Side-chain changes in a minibinder against cyclic pyranopterin monophosphate synthase

The target is cyclic pyranopterin monophosphate synthase from Pseudomonadota, an enzyme of molybdenum cofactor biosynthesis. Its site consists of an exposed strand edge and an adjacent helical surface, where nonpolar side chains lie among charged ones.

Target sequence: MTQLTHFDTAGQAHMVDVGDKASTHRVAVATGTITMQPATFTLVRDGSAKKGDVIGIARVAAIMATKRTADLIPLCHPIGLTKVAVEFALDEATATVACTVRTETRGQTGVEMEALTGVQVALLTIYDMCKAVDRGMVIGNVKLLEKHGGKSGDWVAAG

Starting binder, 63 residues: GINTTFEVRNEQDLKELARELIKKNGVKNEAEMKELIEVLAPYLPPDDLEQLEKLMKEILAEQ

Computed backbone of the complex, before any changes:
């Protein structure tokens, strides 16, 4: 398909019809970053009951958001995920937190949007929890790293 | 750098996520659990929050 799939010939948005697709094992991996001031990074890294467990809260929010992606992205089908994995990597040298989300299903459509949504919600949660001390944090580099399964086959980002 | 990873496949894995959250935040009783639930509330739909609270109550009862 060489054209946008979420619009009909009249330009109206619609959900992609997946009724004819085989049910297969499907995987997606997405990543993104939030960069902050060193002082803010220290608070995120050292989070606890008294200072707020920013990473712990963001992890729960991300996992649950992957399951609710259709509520946020109106043209996505609701998908029963069989696995969600969330990784945070904290880099003090750059005061950056990276979030990577892997989603899996056995179903008729890919799970790229679920992985991307999980990443974005994690990063937005970190931003919201820390914004009182650092409104200048930058969310960026949000992208798909890999997808596997389905008729379109495997895809892995260059680089 | 510090790397942390968690995988969730089913409700038992969600319970283990809740257990890690309770442990890391030092939650020892229902009052502290409710404080944690209030922090989570802006970030979760009501049904997800209710599920997580139920799992946390089960964990506290095991202690």
């Amino acid at each position: 398909m060489t054209q946008l799939t979420h619009f009909d010939t009249a330009g109206q948005a619609h959900m992609v019809d997946v009724g004819d697709k085989a049910s297969t094992h499907r995987v997606a991996v997405a990543t993104g970053t939030i960069t902050m001031q060193p002082a803010t990074f220290t608070l995120v890294r050292d989070g606890s009951a008294k200072k707020g467990d920013v990473i712990g809260i963001a992890r729960v929010a991300a996992i649950m958001a992957t399951k609710r992606t259709a509520d946020l992205i109106p043209l996505c089908h609701p998908i029963g995920l069989t696995k969600v994995a969330v990784e945070f990597a904290l880099d003090e040298a750059t005061a950056t937190v990276a979030c990577t989300v892997r989603t899996e299903t056995r179903g008729q459509t890919g799970v790229e949007m679920e992985a991307l949504t999980g990443v974005q919600v994690a990063l937005l949660t970190i931003y919201d929890m820390c914004k009182a001390v650092d409104r200048g944090m930058v969310i960026g580099n949000v992208k798909l790293l890999e997808k596997h399964g389905g008729k379109s086959g495997d895809w892995v980002a260059a680089g | 750098g510090i790397n942390t990873t968690f995988e969730v496949r089913n409700e038992q894995d969600l319970k283990e996520l809740a257990r890690e959250l309770i442990k890391k935040n030092g939650v020892k009783n229902e009052a502290e659990m409710k404080e944690l639930i209030e922090v989570l509330a802006p970030y979760l739909p009501p049904d997800d929050l209710e599920q997580l609270e139920k799992l946390m109550k089960e964990i506290l009862a095991e202690q």

All structures here are computed, and every effect on binding is an estimate that no experiment has checked. The binder's strand pairs with target V84, V86, F88 and L90 through backbone hydrogen bonds, while its helices cover target I57, V60 and M64. Each mutant is made from, and compared with, the best design so far, called the working design. All changes are in the binder.

The first mutant combines L44M and L52G. Loop residue L44 rests against target V60 and M64, while L52, in the third helix, only grazes V60. Predicted binding is essentially unchanged, and the starting design stays. Methionine keeps the same partners, whereas glycine has no stable contact. Binder L14 and Y43 also lose some contacts, at no evident net cost.

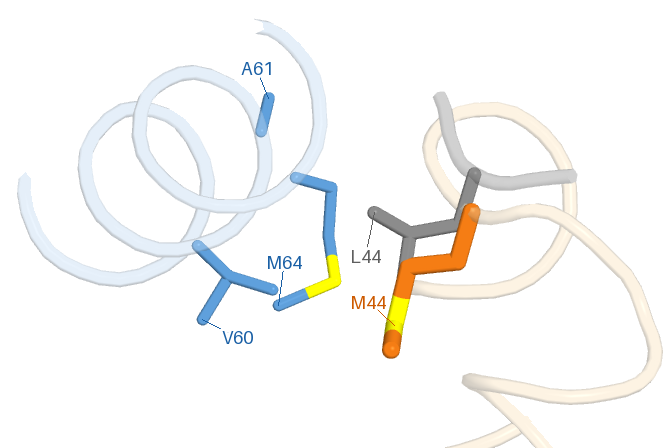
L44M beside target V60, A61 and M64, with the old side chain gray, the new one orange and target residues blue. These views use one predicted model apiece and draw its polar contacts as dashes; a bond that most other predictions lack is treated as absent in the text.

N3V changes a strand residue that touches target A89. The modelled interface improves, and this mutant becomes the working design. Valine reaches target E87 as well as A89, and its branched side chain generally suits a strand; either feature may contribute.

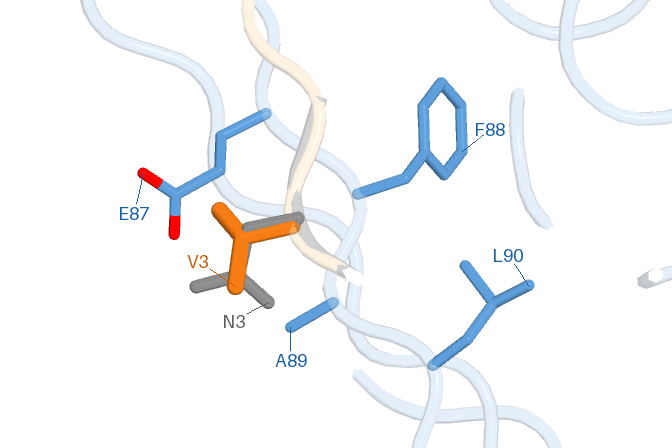
N3V beside target E87, F88, A89 and L90.

Further along the strand, T5S and F6Y are made together. T5 touches and hydrogen bonds to target E87, while F6 lies against target R59 and pairs its backbone with V86. The combination is expected to hurt and is set aside. Serine stays against E87 without the hydrogen bond, and tyrosine keeps the contacts of phenylalanine. This mutant alone cannot divide the loss between them.

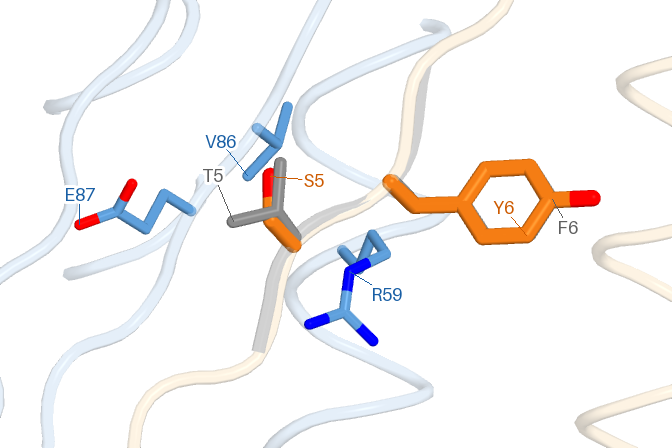
F6Y and T5S with target R59, V86 and E87.

F6E replaces the same ring, beside target R59, with an acid. The result is a large predicted loss. Glutamate retains the R59 contact and the backbone bond but forms no salt bridge, suggesting that a broad nonpolar face serves better here than an opposite charge.

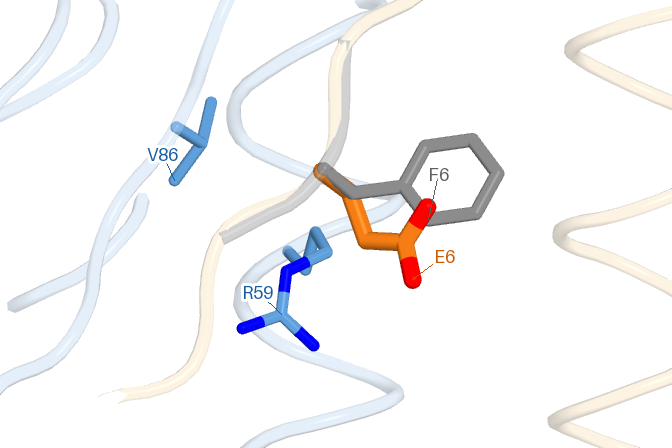
F6E with target R59 and V86.

L44F and L52I revisit the leucine against target V60 and M64 and the one that skims V60. The modelled interface deteriorates sharply. Phenylalanine adds target A61 and isoleucine settles against V60, but binder V39 and Y43 both lose target I57. The new shapes may displace the second helix, though neither change is tested alone.

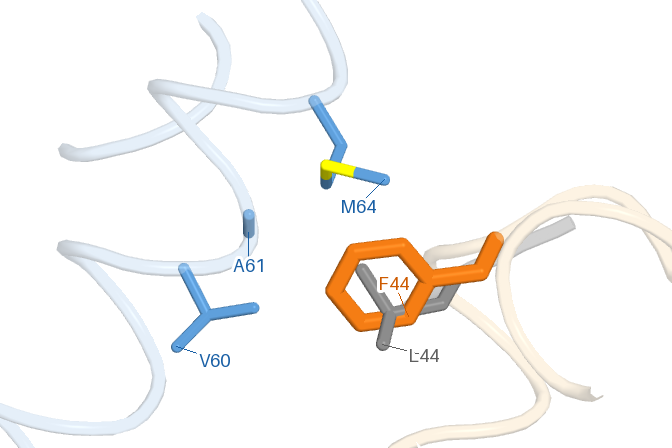
L44F against target V60, A61 and M64.

The next mutant carries V3K and Y43K. V3 touches target E87 and A89; Y43, in the second helix, meets target I57, T125, D128 and M129 and hydrogen bonds to D128. It is expected to be a weaker binder. K3 forms a salt bridge with E87 and K43 with D128, but the M129 contact disappears. The charge pairs perhaps fail to repay the lost nonpolar packing.

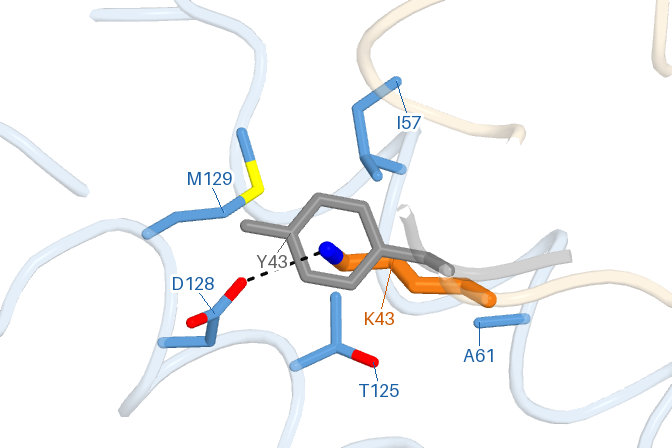
Y43K among target I57, T125, D128 and M129.

In the first helix, L21Y changes a leucine lying over target G56 and V60. This is expected to reduce affinity greatly. Tyrosine keeps G56 but exchanges V60 for I57, as though the ring cannot fit where leucine sits.

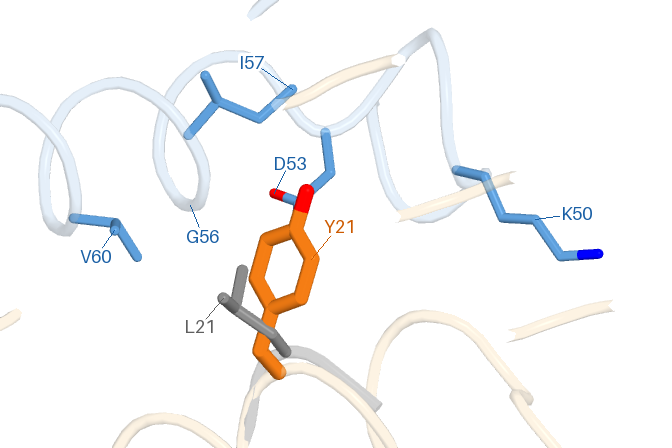
L21Y near target D53, G56, I57 and V60.

F6Y is now made alone, at the strand position that meets target R59 and V86. A large predicted loss follows. Both contacts persist, so they do not explain it; the added hydroxyl may be poorly accommodated. Tyrosine could therefore account for the earlier loss when it accompanied T5S.

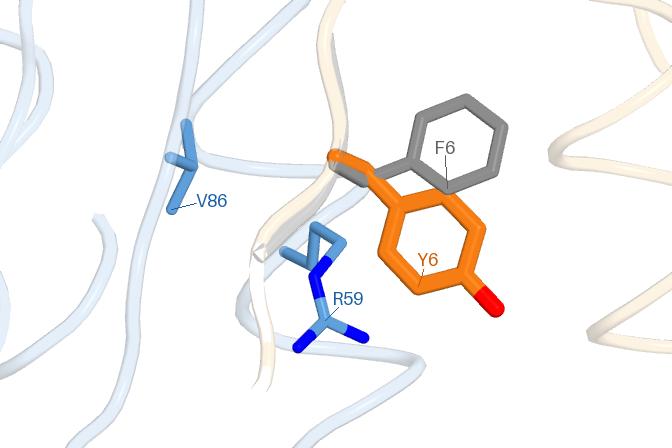
F6Y beside target R59 and V86.

F6M alters that position again, together with L14W, which replaces a first-helix leucine touching target M64. The mutant is expected to be a much weaker binder. Methionine preserves the R59 and V86 contacts, and tryptophan spreads across target I63, M64 and K67. Either the missing ring at 6 or the added bulk at 14 could be responsible.

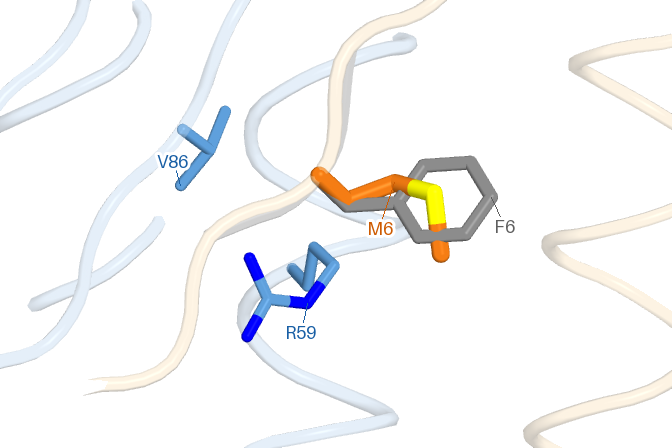
F6M beside target R59 and V86.

K24E reverses the charge of a first-helix lysine that forms a salt bridge with target D53. The modelled interface deteriorates. Glutamate places a negative charge near D53, probably turning attraction into repulsion. Elsewhere, binder N25 gains a hydrogen bond to the backbone of target G52, and binder L14 loses target M64.

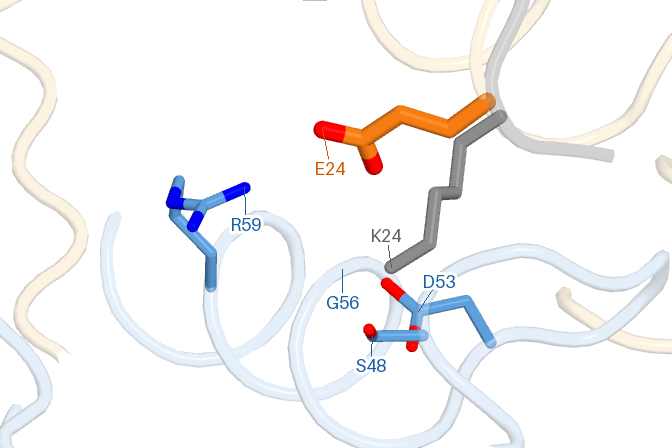
K24E with target S48, D53, G56 and R59.

At the amino terminus, G1S changes a glycine that just brushes target L90. Predicted binding stays about level, and the change is not kept. Serine makes only glancing contact with target L90 and D91, consistent with a peripheral position.

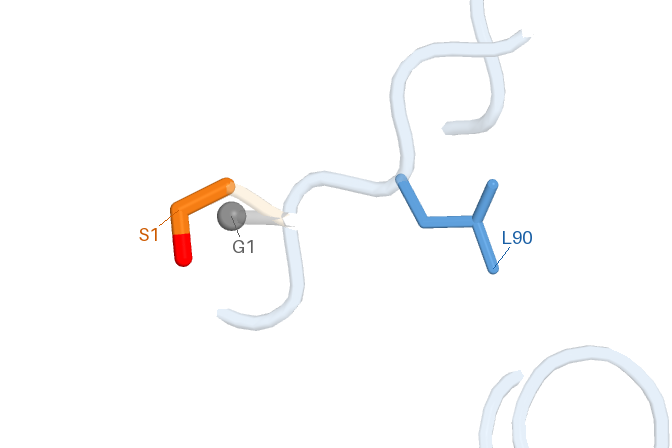
G1S next to target L90.

V3I and L21F enlarge the valine beside target E87 and A89 and the leucine over target G56 and V60. Together they are expected to hurt considerably. Isoleucine keeps the partners of valine, while phenylalanine trades V60 for I57. The resemblance to L21Y points toward the ring as the cause, although V3I is not isolated.

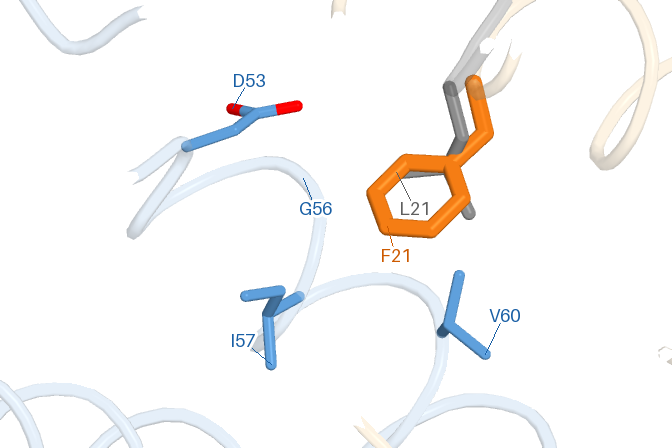
L21F near target D53, G56, I57 and V60.

L17I moves the branch point of a first-helix side chain that contacts target R59 and V60. The predicted loss is large. The binder cannot be placed reliably on the target, so no new contacts can be described. Branching next to the backbone may suit the helix or its packing less well.

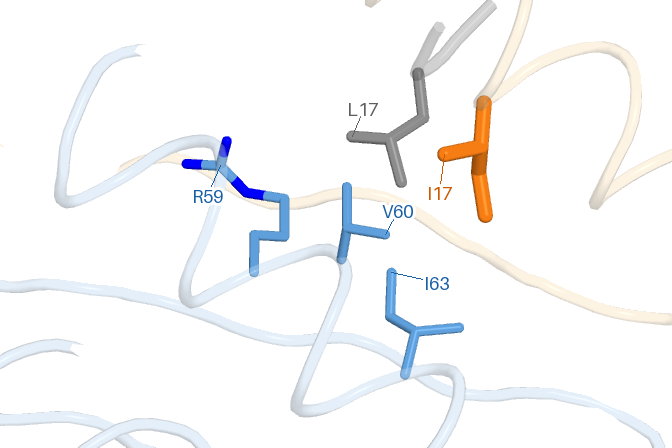
L17I with target R59, V60 and I63.

G1L and E7M change the glycine at the fringe of target L90 and a strand glutamate that touches target A85 and forms a salt bridge with K83. The pair is expected to reduce affinity severely. Again, no trustworthy bound arrangement emerges. Methionine cannot form the salt bridge, which is a plausible cause, but the leucine may also contribute.

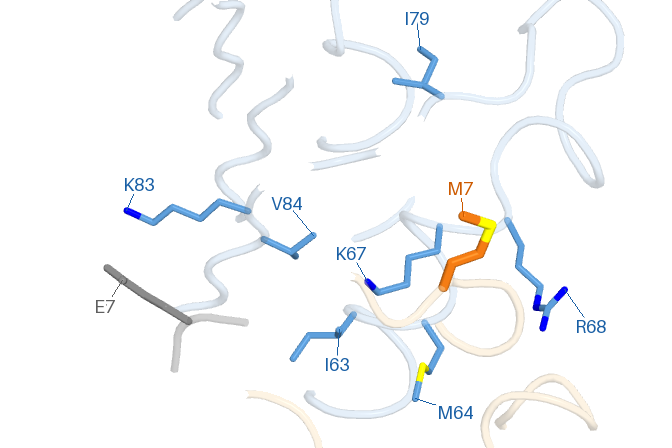
E7M, laid onto the earlier design's pose, with target residues including K83 and V84.

V3N and P45M restore asparagine in place of the valine against target E87 and A89 and replace a loop proline that scarcely reaches target R68. The outcome is a predicted gain, and both changes enter the working design. Asparagine retains only A89, while methionine lies against R68, probably using its length to reach the arginine's nonpolar stem. Since this mutant differs from the start only by P45M, and valine was earlier preferred at position 3, the gain most likely comes from methionine.

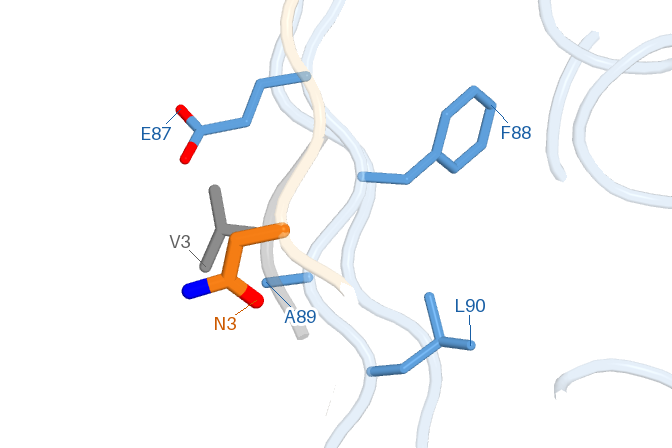
V3N beside target E87, F88, A89 and L90.

T5S, made alone, removes a methyl group from the strand threonine against target E87. It is expected to enhance affinity and is carried forward. Serine maintains that contact, and binder N3 gains a hydrogen bond to E87. The smaller side chain may let the glutamate turn toward the asparagine. Any benefit in the earlier pairing was presumably masked by F6Y.

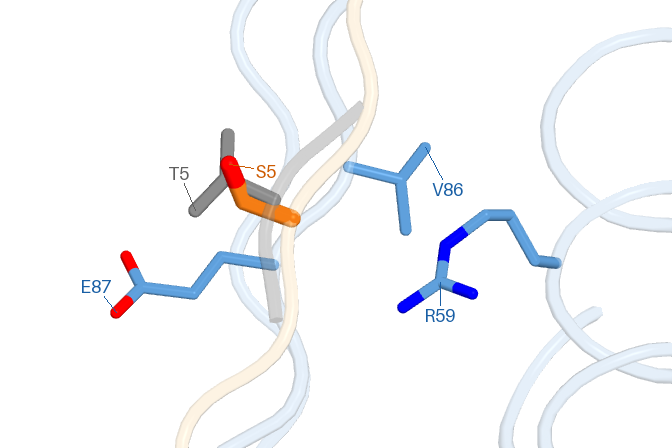
T5S with target R59, V86 and E87.

The best design overall carries T5S and P45M. Its interface is modelled with confidence, and it is expected to be a much stronger binder than the start.

Final sequence: GINTSFEVRNEQDLKELARELIKKNGVKNEAEMKELIEVLAPYLMPDDLEQLEKLMKEILAEQ

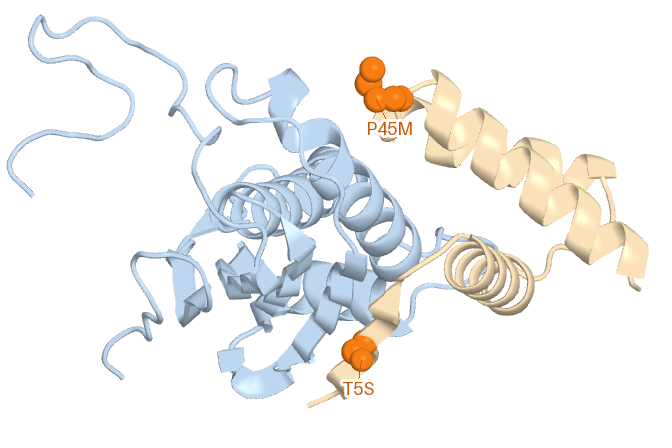
The final complex, with the target pale blue, the binder pale orange and side chains that differ from the start as orange spheres.

The predictions favor a binder that pairs its strand with target V84 to L90 and covers the helical surface around V60 with closely fitting nonpolar side chains. On the binder's strand, they prefer phenylalanine at 6 against target R59, and serine at 5 with asparagine at 3 near target E87; valine at 3 also helps in the starting background. In the helices they favor leucine at 17 and 21 and lysine at 24 opposite target D53, and in the loop, methionine at 45 against target R68. Paired changes give less certain support for keeping binder E7, L14 and Y43, and a nonaromatic residue at 44. The predictions argue against tyrosine or an acid at 6, isoleucine at 17, rings at 21 and negative charge at 24, and they suggest that added contacts or salt bridges are of little use when existing packing is sacrificed.